Interviewer: The target is a CobQ/CobB/MinD/ParA nucleotide binding domain-containing protein from Microbacterium.

Target sequence: MTTVTFLGASGGTGTTTLAALSLHLLISHGVRLPTVIAEDSAAFDRRFGLALPPAPASAHQLIDGGRYDERKAASALTNGYLVLVGAQSTHGVNALHERVTDVTARFGLGAEPRTLPVITSAFGRRRSSSHDVPVQMRLPYDSALAAGGPLSAAMPHLSARARAALAQRWTRWVLETFALR

Starting minibinder: PTRAELDRKIDLHEVIANYYYVKEMYEKGEISAEEAKAKKKEIYKKLMAIPKGEEIKPEREELKKKLLQ

A model of the two together, with the target as the first chain:
């Protein structure tokens, strides 16, 4: 059993969106579904947009954990992976770098391979002021995602740019983590 | 799924996404017809390099048709 925990580096970073997108990727590829745990389960369910059957016993866990704090990070890293989500802005990128630094300082360099920084709502033409920490993926701005409705309705209308970013940088990691680990 | 089945699906879906991104760039005028043709040739090579598997056969053949148009 492996746990993947999504935490926002600051408020409003798209954490629930990325967690729900990841679940949609598992469905679309026929991967055995994890148990889903969300800090705000109603918000997650509205964003995800589908009814799910109960996960099997001993399933992996996908946690939409809300805003970062050190206790949540510690729990995430005990038996799993921590996905840190930042918004594409100077403040969002700086907050993300601060949280990655905090994780390394508090939990040691051994935590780094299990910590996945992601930037959401990135525009492909915008540049951040700092990039000292590599990110797993930059999800570009997409109007279907930004509309705020259920992802079941948004997924067919994702831009080719957003689809390519997910396919190139995110899909393999998600599917391998929930199917093979 | 087995590791081999998962790898084939992941590789195929990346190639599919790249095809649609190339198509979008061309339609937006971000790349020329010649650039789009060259990128499609590279996509075709990557598609043919994916090992055969029954789990990917319908989608693989669908993309192959689109690349040969």
């Amino acid at each position: 059993m492996t746990t993947v925990t999504f935490l926002g580096a600051s408020g409003g970073t798209g954490t629930t969106t990325l967690a729900a997108l990841s679940l949609h990727l598992l469905i679309s590829h026929g991967v055995r579904l994890p148990t889903v745990i969300a800090e705000d389960s109603a918000a997650f369910d509205r964003r995800f947009g589908l009814a799910l059957p109960p996960a099997p016993a001993s399933a992996h866990q996908l946690i939409d954990g809300g805003r970062y704090d050190e206790r949540k990070a510690a729990s995430a890293l005990t038996n799993g992976y921590l996905v840190l989500v930042g918004a594409q802005s100077t403040h969002g990128v700086n907050a993300l770098h601060e949280r990655v630094t905090d994780v390394t300082a508090r939990f040691g360099l051994g935590a780094e391979p299990r910590t996945l920084p992601v930037i959401t709502s990135a525009f492909g033409r915008r540049r951040s002021s700092s990039h000292d920490v590599p990110v797993q993926m930059r999800l570009p701005y997409d109007s279907a995602l930004a509309a705020g409705g259920p992802l079941s309705a948004a997924m067919p209308h994702l831009s080719a740019r957003a689809r390519a970013a997910l396919a190139q940088r995110w899909t393999r990691w998600v599917l391998e983590t929930f199917a093979l680990r | 799924p087995t590791r081999a089945e998962l790898d084939r699906k992941i590789d195929l879906h990346e190639v599919i996404a790249n095809y649609y991104y190339v198509k979008e760039m061309y339609e937006k005028g971000e790349i020329s017809a010649e650039e789009a043709k060259a990128k499609k040739k590279e996509i075709y090579k990557k598609l043919m390099a994916i090992p055969k598997g029954e789990e990917i056969k319908p989608e693989r053949e669908e993309l192959k048709k689109k690349l040969l148009q």

Designer: All structures and binding effects here are model predictions, so experiments might show something different.

Interviewer: Should R3Q+L6F+Y20F be considered a gain-of-binding mutant?

Designer: No, it is predicted to lose binding heavily. In the starting binder's first helix, R3 forms a salt bridge with target E176, L6 rests against target L175 and L180, and Y20 grazes target A160. Lost charge or added bulk could be responsible, but the mutant cannot be placed reliably, so its contacts are unknown.

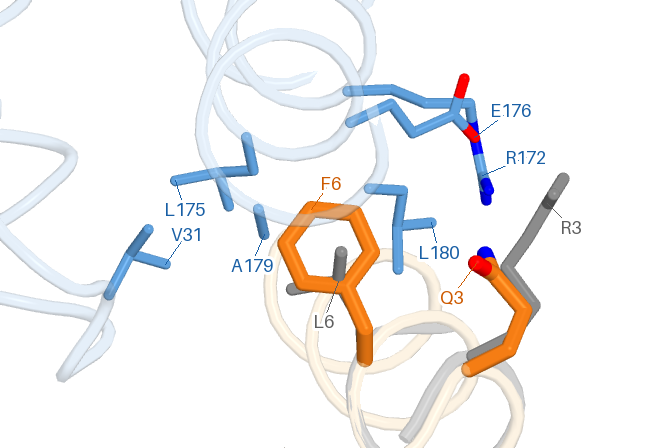
L6F and R3Q overlaid on the earlier pose near target L175, E176 and L180, with old side chains gray, new ones orange and target residues blue. Dashes in these pictures mark polar contacts in a single prediction; the text follows the consensus of the predictions, so the two can differ.

Interviewer: How would you describe the impact of H13D on binding?

Designer: Positive, most likely, and it becomes the incumbent. Aspartate keeps the hydrogen bond to target H29, although the ring's packing there is lost, as is binder L6's contact with target L175. A short carboxylate may be a better partner for that histidine.

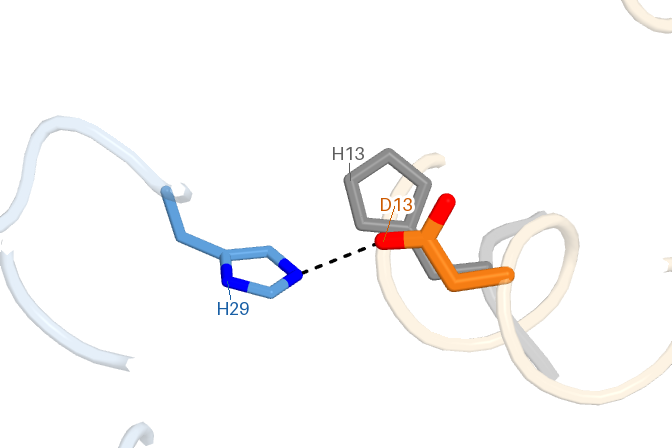
H13D beside target H29.

Interviewer: Say whether E24D+R60Y hurts or helps binding.

Designer: It is predicted to help, and both substitutions carry forward. Binder residue 24 lies against target A160 before and after shortening, while residue 60, in the third helix, has no lasting target contact either way. The contacts don't explain the gain.

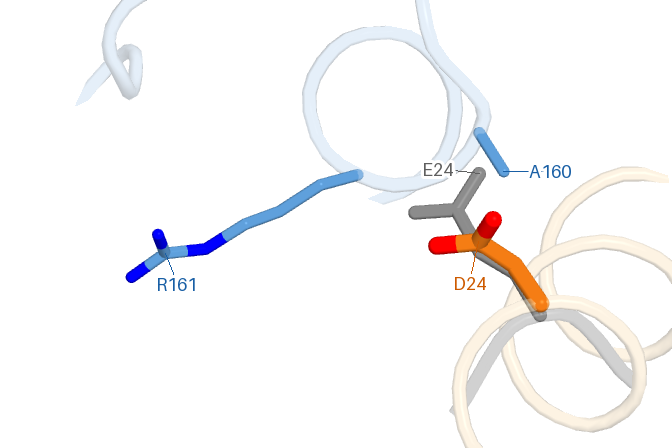
E24D near target A160 and R161.

Interviewer: Would you expect D7R to destabilise the complex?

Designer: No, the complex is likely stabilised, making this the incumbent. Binder D7 pairs with target R172 but sits near the like charge of target E176. Arginine gives up that pairing and leans on target L180. Meanwhile, binder E14 gains a salt bridge to R172, and binder R3 hydrogen-bonds to L180's backbone. Relieving repulsion while R172 finds another partner may explain the gain.

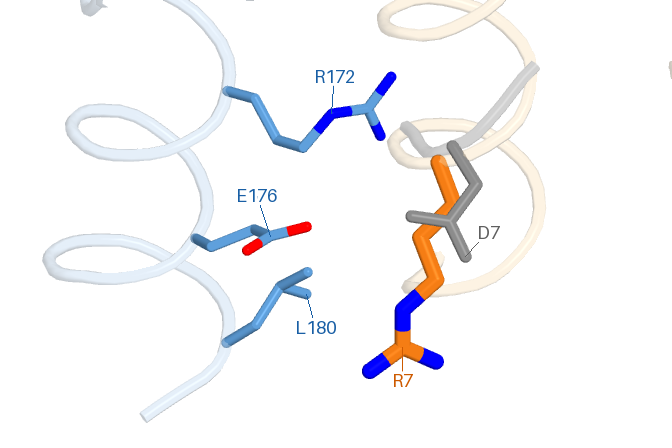
D7R with target R172, E176 and L180.

Interviewer: Does K9G+I10Y+N18Q count as a gain of binding?

Designer: No, predicted binding falls sharply, with no dependable pose. In the incumbent, K9 skims target H29, I10 nestles against target R172 and L175, and N18 hydrogen-bonds to target Q168. Glycine could weaken the helix, tyrosine could crowd the interface, and glutamine could misalign the hydrogen bond.

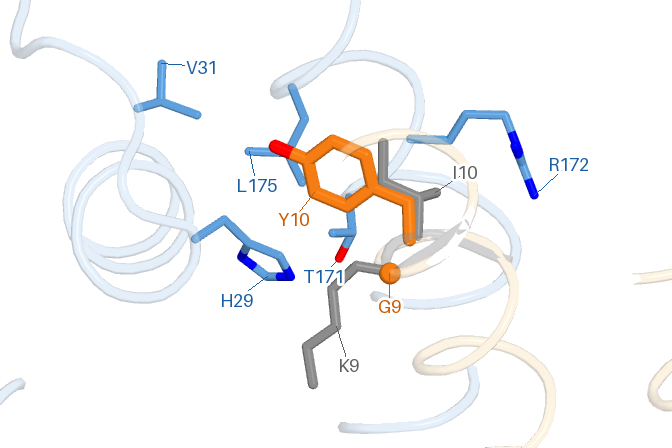
I10Y and K9G overlaid on the earlier pose near target H29, R172 and L175.

Interviewer: What is the impact of K9A+D13I+E30K?

Designer: Strongly negative, most likely, and the binder's placement becomes uncertain. Binder K9 and loop residue E30 only brush target H29 and R161, respectively. Isoleucine cannot make D13's side-chain hydrogen bond to H29, and lysine puts a positive charge near R161. Either could contribute.

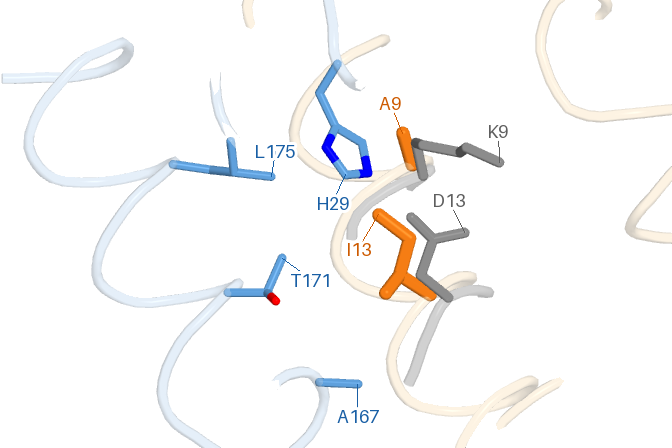
D13I and K9A near target H29, T171 and L175.

Interviewer: Does R7K+D11E+D13E hurt or help?

Designer: It is predicted to hurt. Binder residue 7 still meets target L180, residue 11 keeps its salt bridge to target R172, and residue 13 keeps its hydrogen bond to target H29, adding some packing. Binder E14, however, loses touch with target A167. Preserving charge may not be enough when side-chain reach changes.

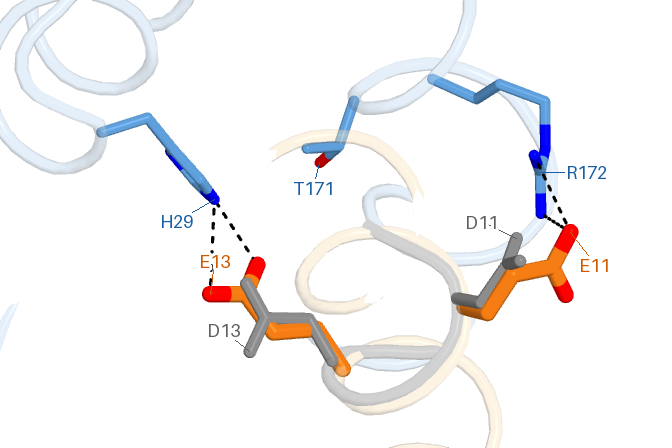
D13E and D11E with target H29, T171 and R172.

Interviewer: Would you expect E14D+Y20F to destabilise the complex?

Designer: Yes, it is likely much less stable, and no clear pose emerges. Binder E14 lies along target A167 and Q168 and pairs with target R172, a span aspartate may be too short for. Binder Y20 hardly meets the target, but losing its hydroxyl cannot be ruled out as a cause.

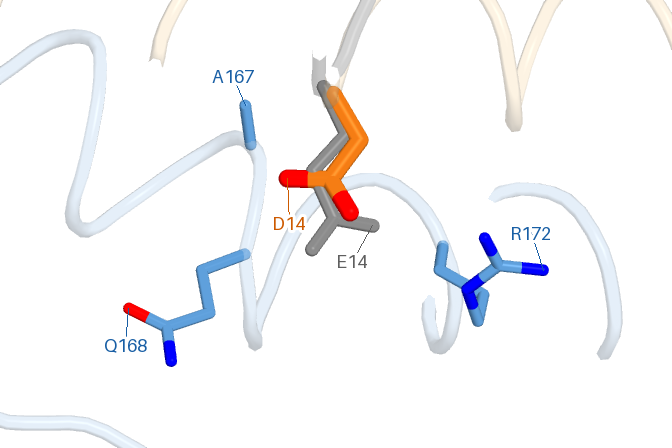
E14D near target A167, Q168 and R172.

Interviewer: Should R3K+V15A+E55D be considered a gain-of-binding mutant?

Designer: Yes, it gains predicted binding, and all three substitutions join the incumbent. Binder K3 stays against target L180 but lacks arginine's hydrogen bond to that backbone. Binder positions 15 and 55 make no persistent target contact before or after, so the contacts leave this gain unexplained.

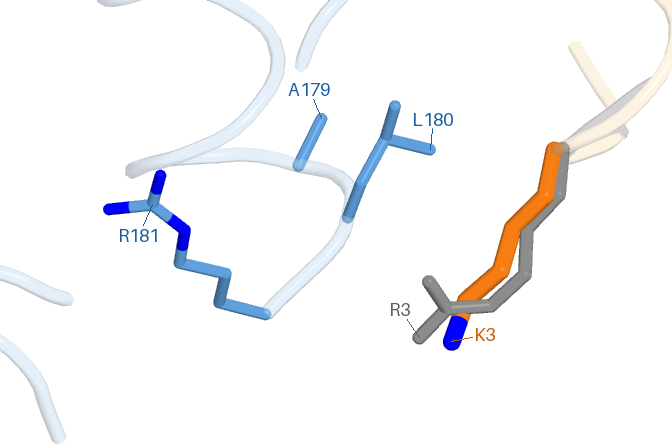
R3K near target A179, L180 and R181.

Interviewer: How would you describe the impact of D13G+E14R+A17F?

Designer: Very negative, most likely, with no trustworthy pose. Glycine removes the binder's hydrogen bond to target H29, and arginine replaces the acidic partner of target R172 with a like charge. Phenylalanine adds bulk where binder A17 lightly meets target R163, A164 and A167. Any of these could be costly.

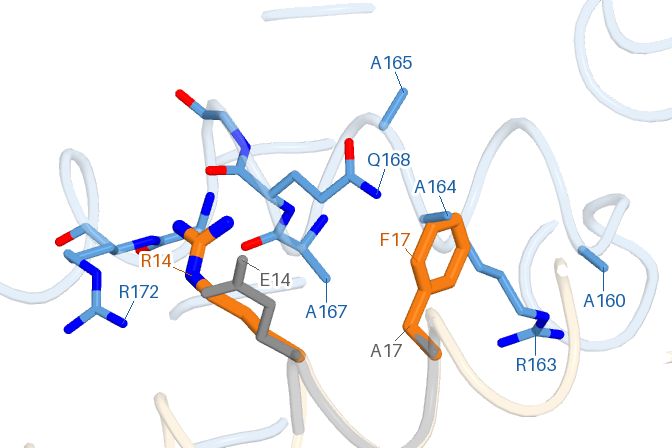
E14R and A17F overlaid on the earlier pose near target A164, A167, Q168 and R172.

Interviewer: Say whether L6W+A17G hurts or helps.

Designer: It is predicted to hurt badly, leaving the pose unresolved. The incumbent's L6 fits among target H29, V31 and L180, where tryptophan may be too large. Glycine removes binder A17's light contacts and may loosen the helix.

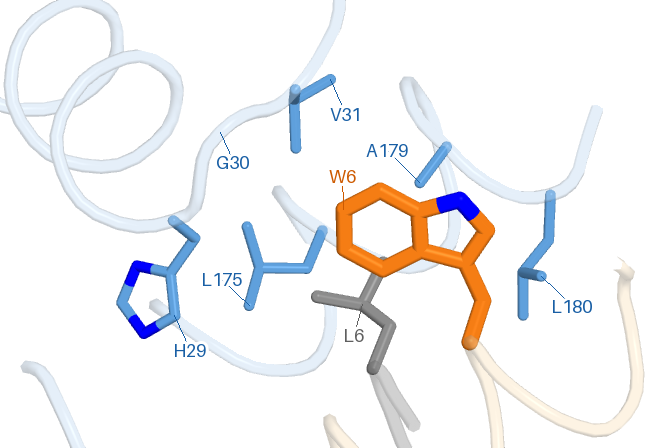
L6W among target H29, V31 and L180.

Interviewer: Would you expect K3R to destabilise the complex?

Designer: No, stability likely stays about the same, and the incumbent keeps K3. Arginine still lies against target L180 and regains the backbone hydrogen bond, while binder L6 loses contact with target H29. Either basic residue seems acceptable, suggesting that the earlier gain owes more to V15A, E55D or both.

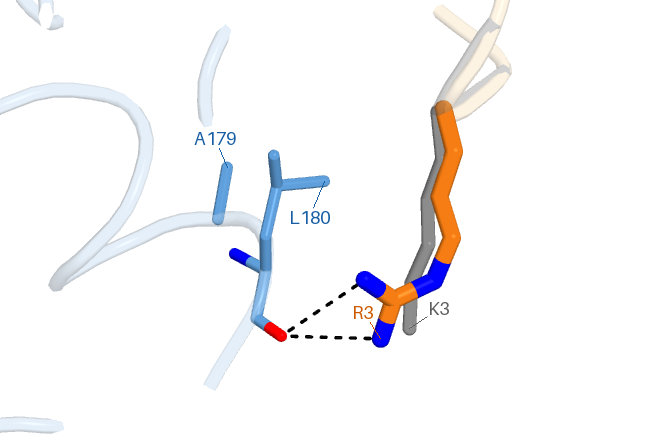
K3R beside target A179 and L180.

Interviewer: Is P1Q+R7W+I10H a gain-of-binding mutant?

Designer: No, it loses predicted binding. Binder W7 extends beyond target L180 to R172, L175 and E176, and binder H10 adds target T171 to isoleucine's contacts. But Q1 only skims target G30, where proline sits snugly. Binder L6 also loses target H29 and L180, and E14 loses its salt bridge to R172. The new rings may displace more useful interactions.

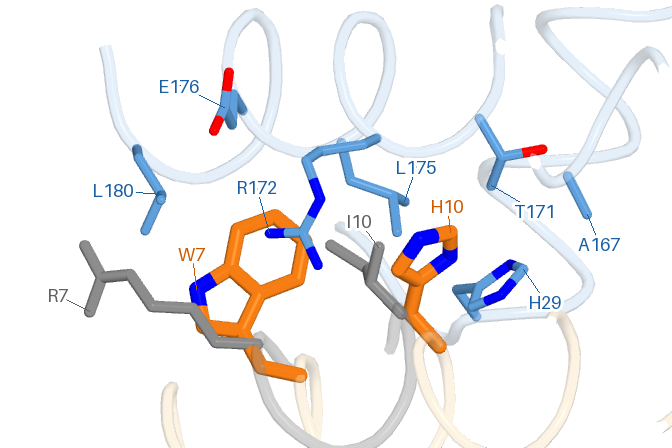
I10H and R7W near target T171, R172, L175, E176 and L180.

Interviewer: What impact does Y20H have on binding?

Designer: Negligible, most likely, so the incumbent keeps Y20. Either ring only grazes target A160, suggesting that this binder position contributes little directly.

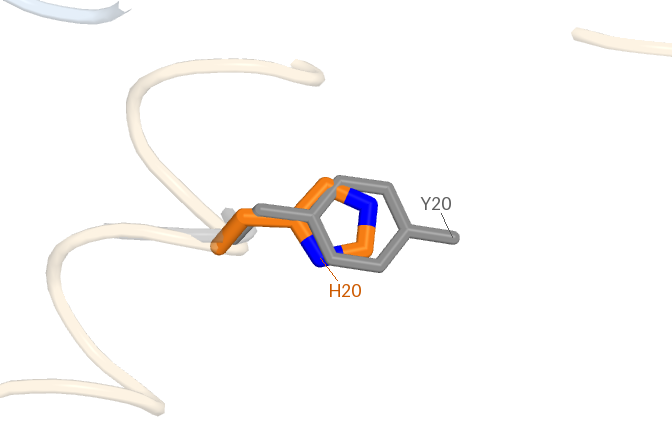
Y20H, with no target residue close enough to be drawn.

Interviewer: Does K9Y+I10F hurt or help?

Designer: It is predicted to hurt greatly, and the binder cannot be placed with confidence. Binder K9 is marginal to target H29, whereas I10 sits against target R172 and L175. Every mutant with a ring at position 10 fares worse, which suggests a shape preference, though each carries other substitutions too.

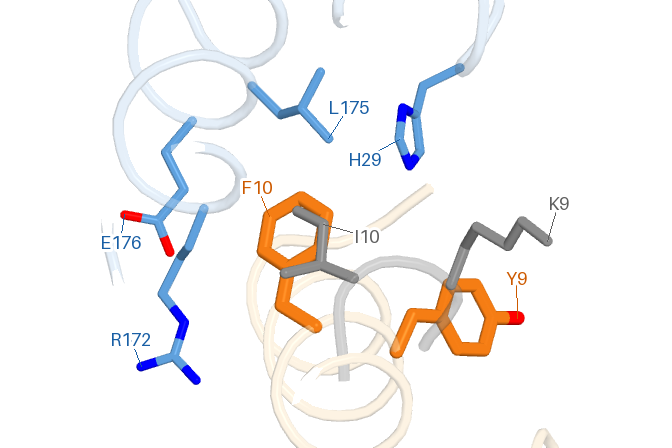
I10F and K9Y near target H29, R172 and L175.

Interviewer: Would you expect K3A+Y21S to destabilise the complex?

Designer: Yes, it is likely destabilised. Binder A3 scarcely reaches target L180, and S21 only brushes target A160 and A164, where tyrosine covers both along with R161. Binder L6 also loses target H29. Binder E30 gains a salt bridge to R161, but that apparently cannot offset the lost packing.

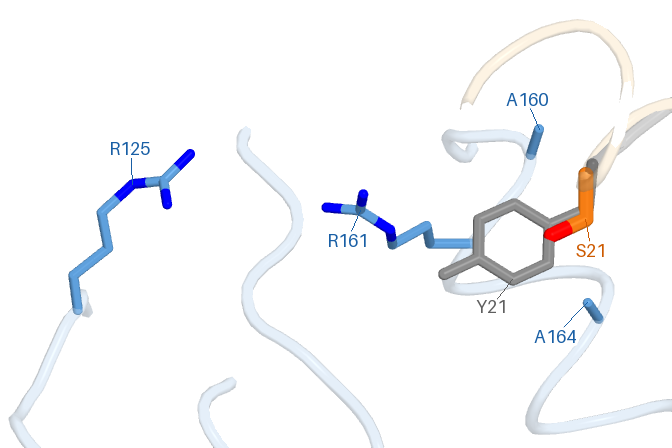
Y21S near target A160, R161 and A164.

Interviewer: Which design is best overall?

Designer: The incumbent carrying R3K+D7R+H13D+V15A+E24D+E55D+R60Y, whose predicted binding is far better than the starting binder's.

Final sequence: PTKAELRRKIDLDEAIANYYYVKDMYEKGEISAEEAKAKKKEIYKKLMAIPKGEDIKPEYEELKKKLLQ

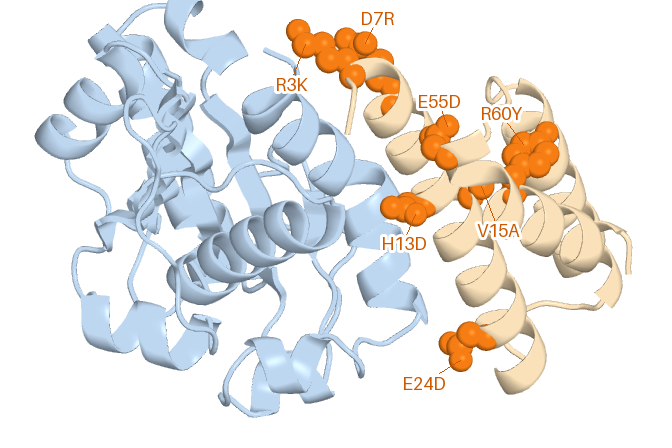
The final complex, with the target pale blue, the binder pale orange and side chains that differ from the start as orange spheres.

Interviewer: What does this target want from a binder?

Designer: The predictions favor an interface carried by the binder's first helix. At one end, a long basic residue at 3, leucine at 6 and arginine at 7 gather around target L180, with isoleucine at 10 against target R172 and L175. In the middle, binder D11 and E14 pair with R172, D13 hydrogen-bonds to target H29, and N18 to target Q168. Farther along, binder Y21 covers target A160, R161 and A164, with D24 beside A160.

The clearest preferences, from single substitutions, are aspartate over histidine at 13 and arginine over aspartate at 7. More tentatively, since the evidence comes from combined substitutions, the predictions favor avoiding rings at 6 and 10, glycine within the helix, a shortened or positive side chain at 14, and small residues at 3 and 21.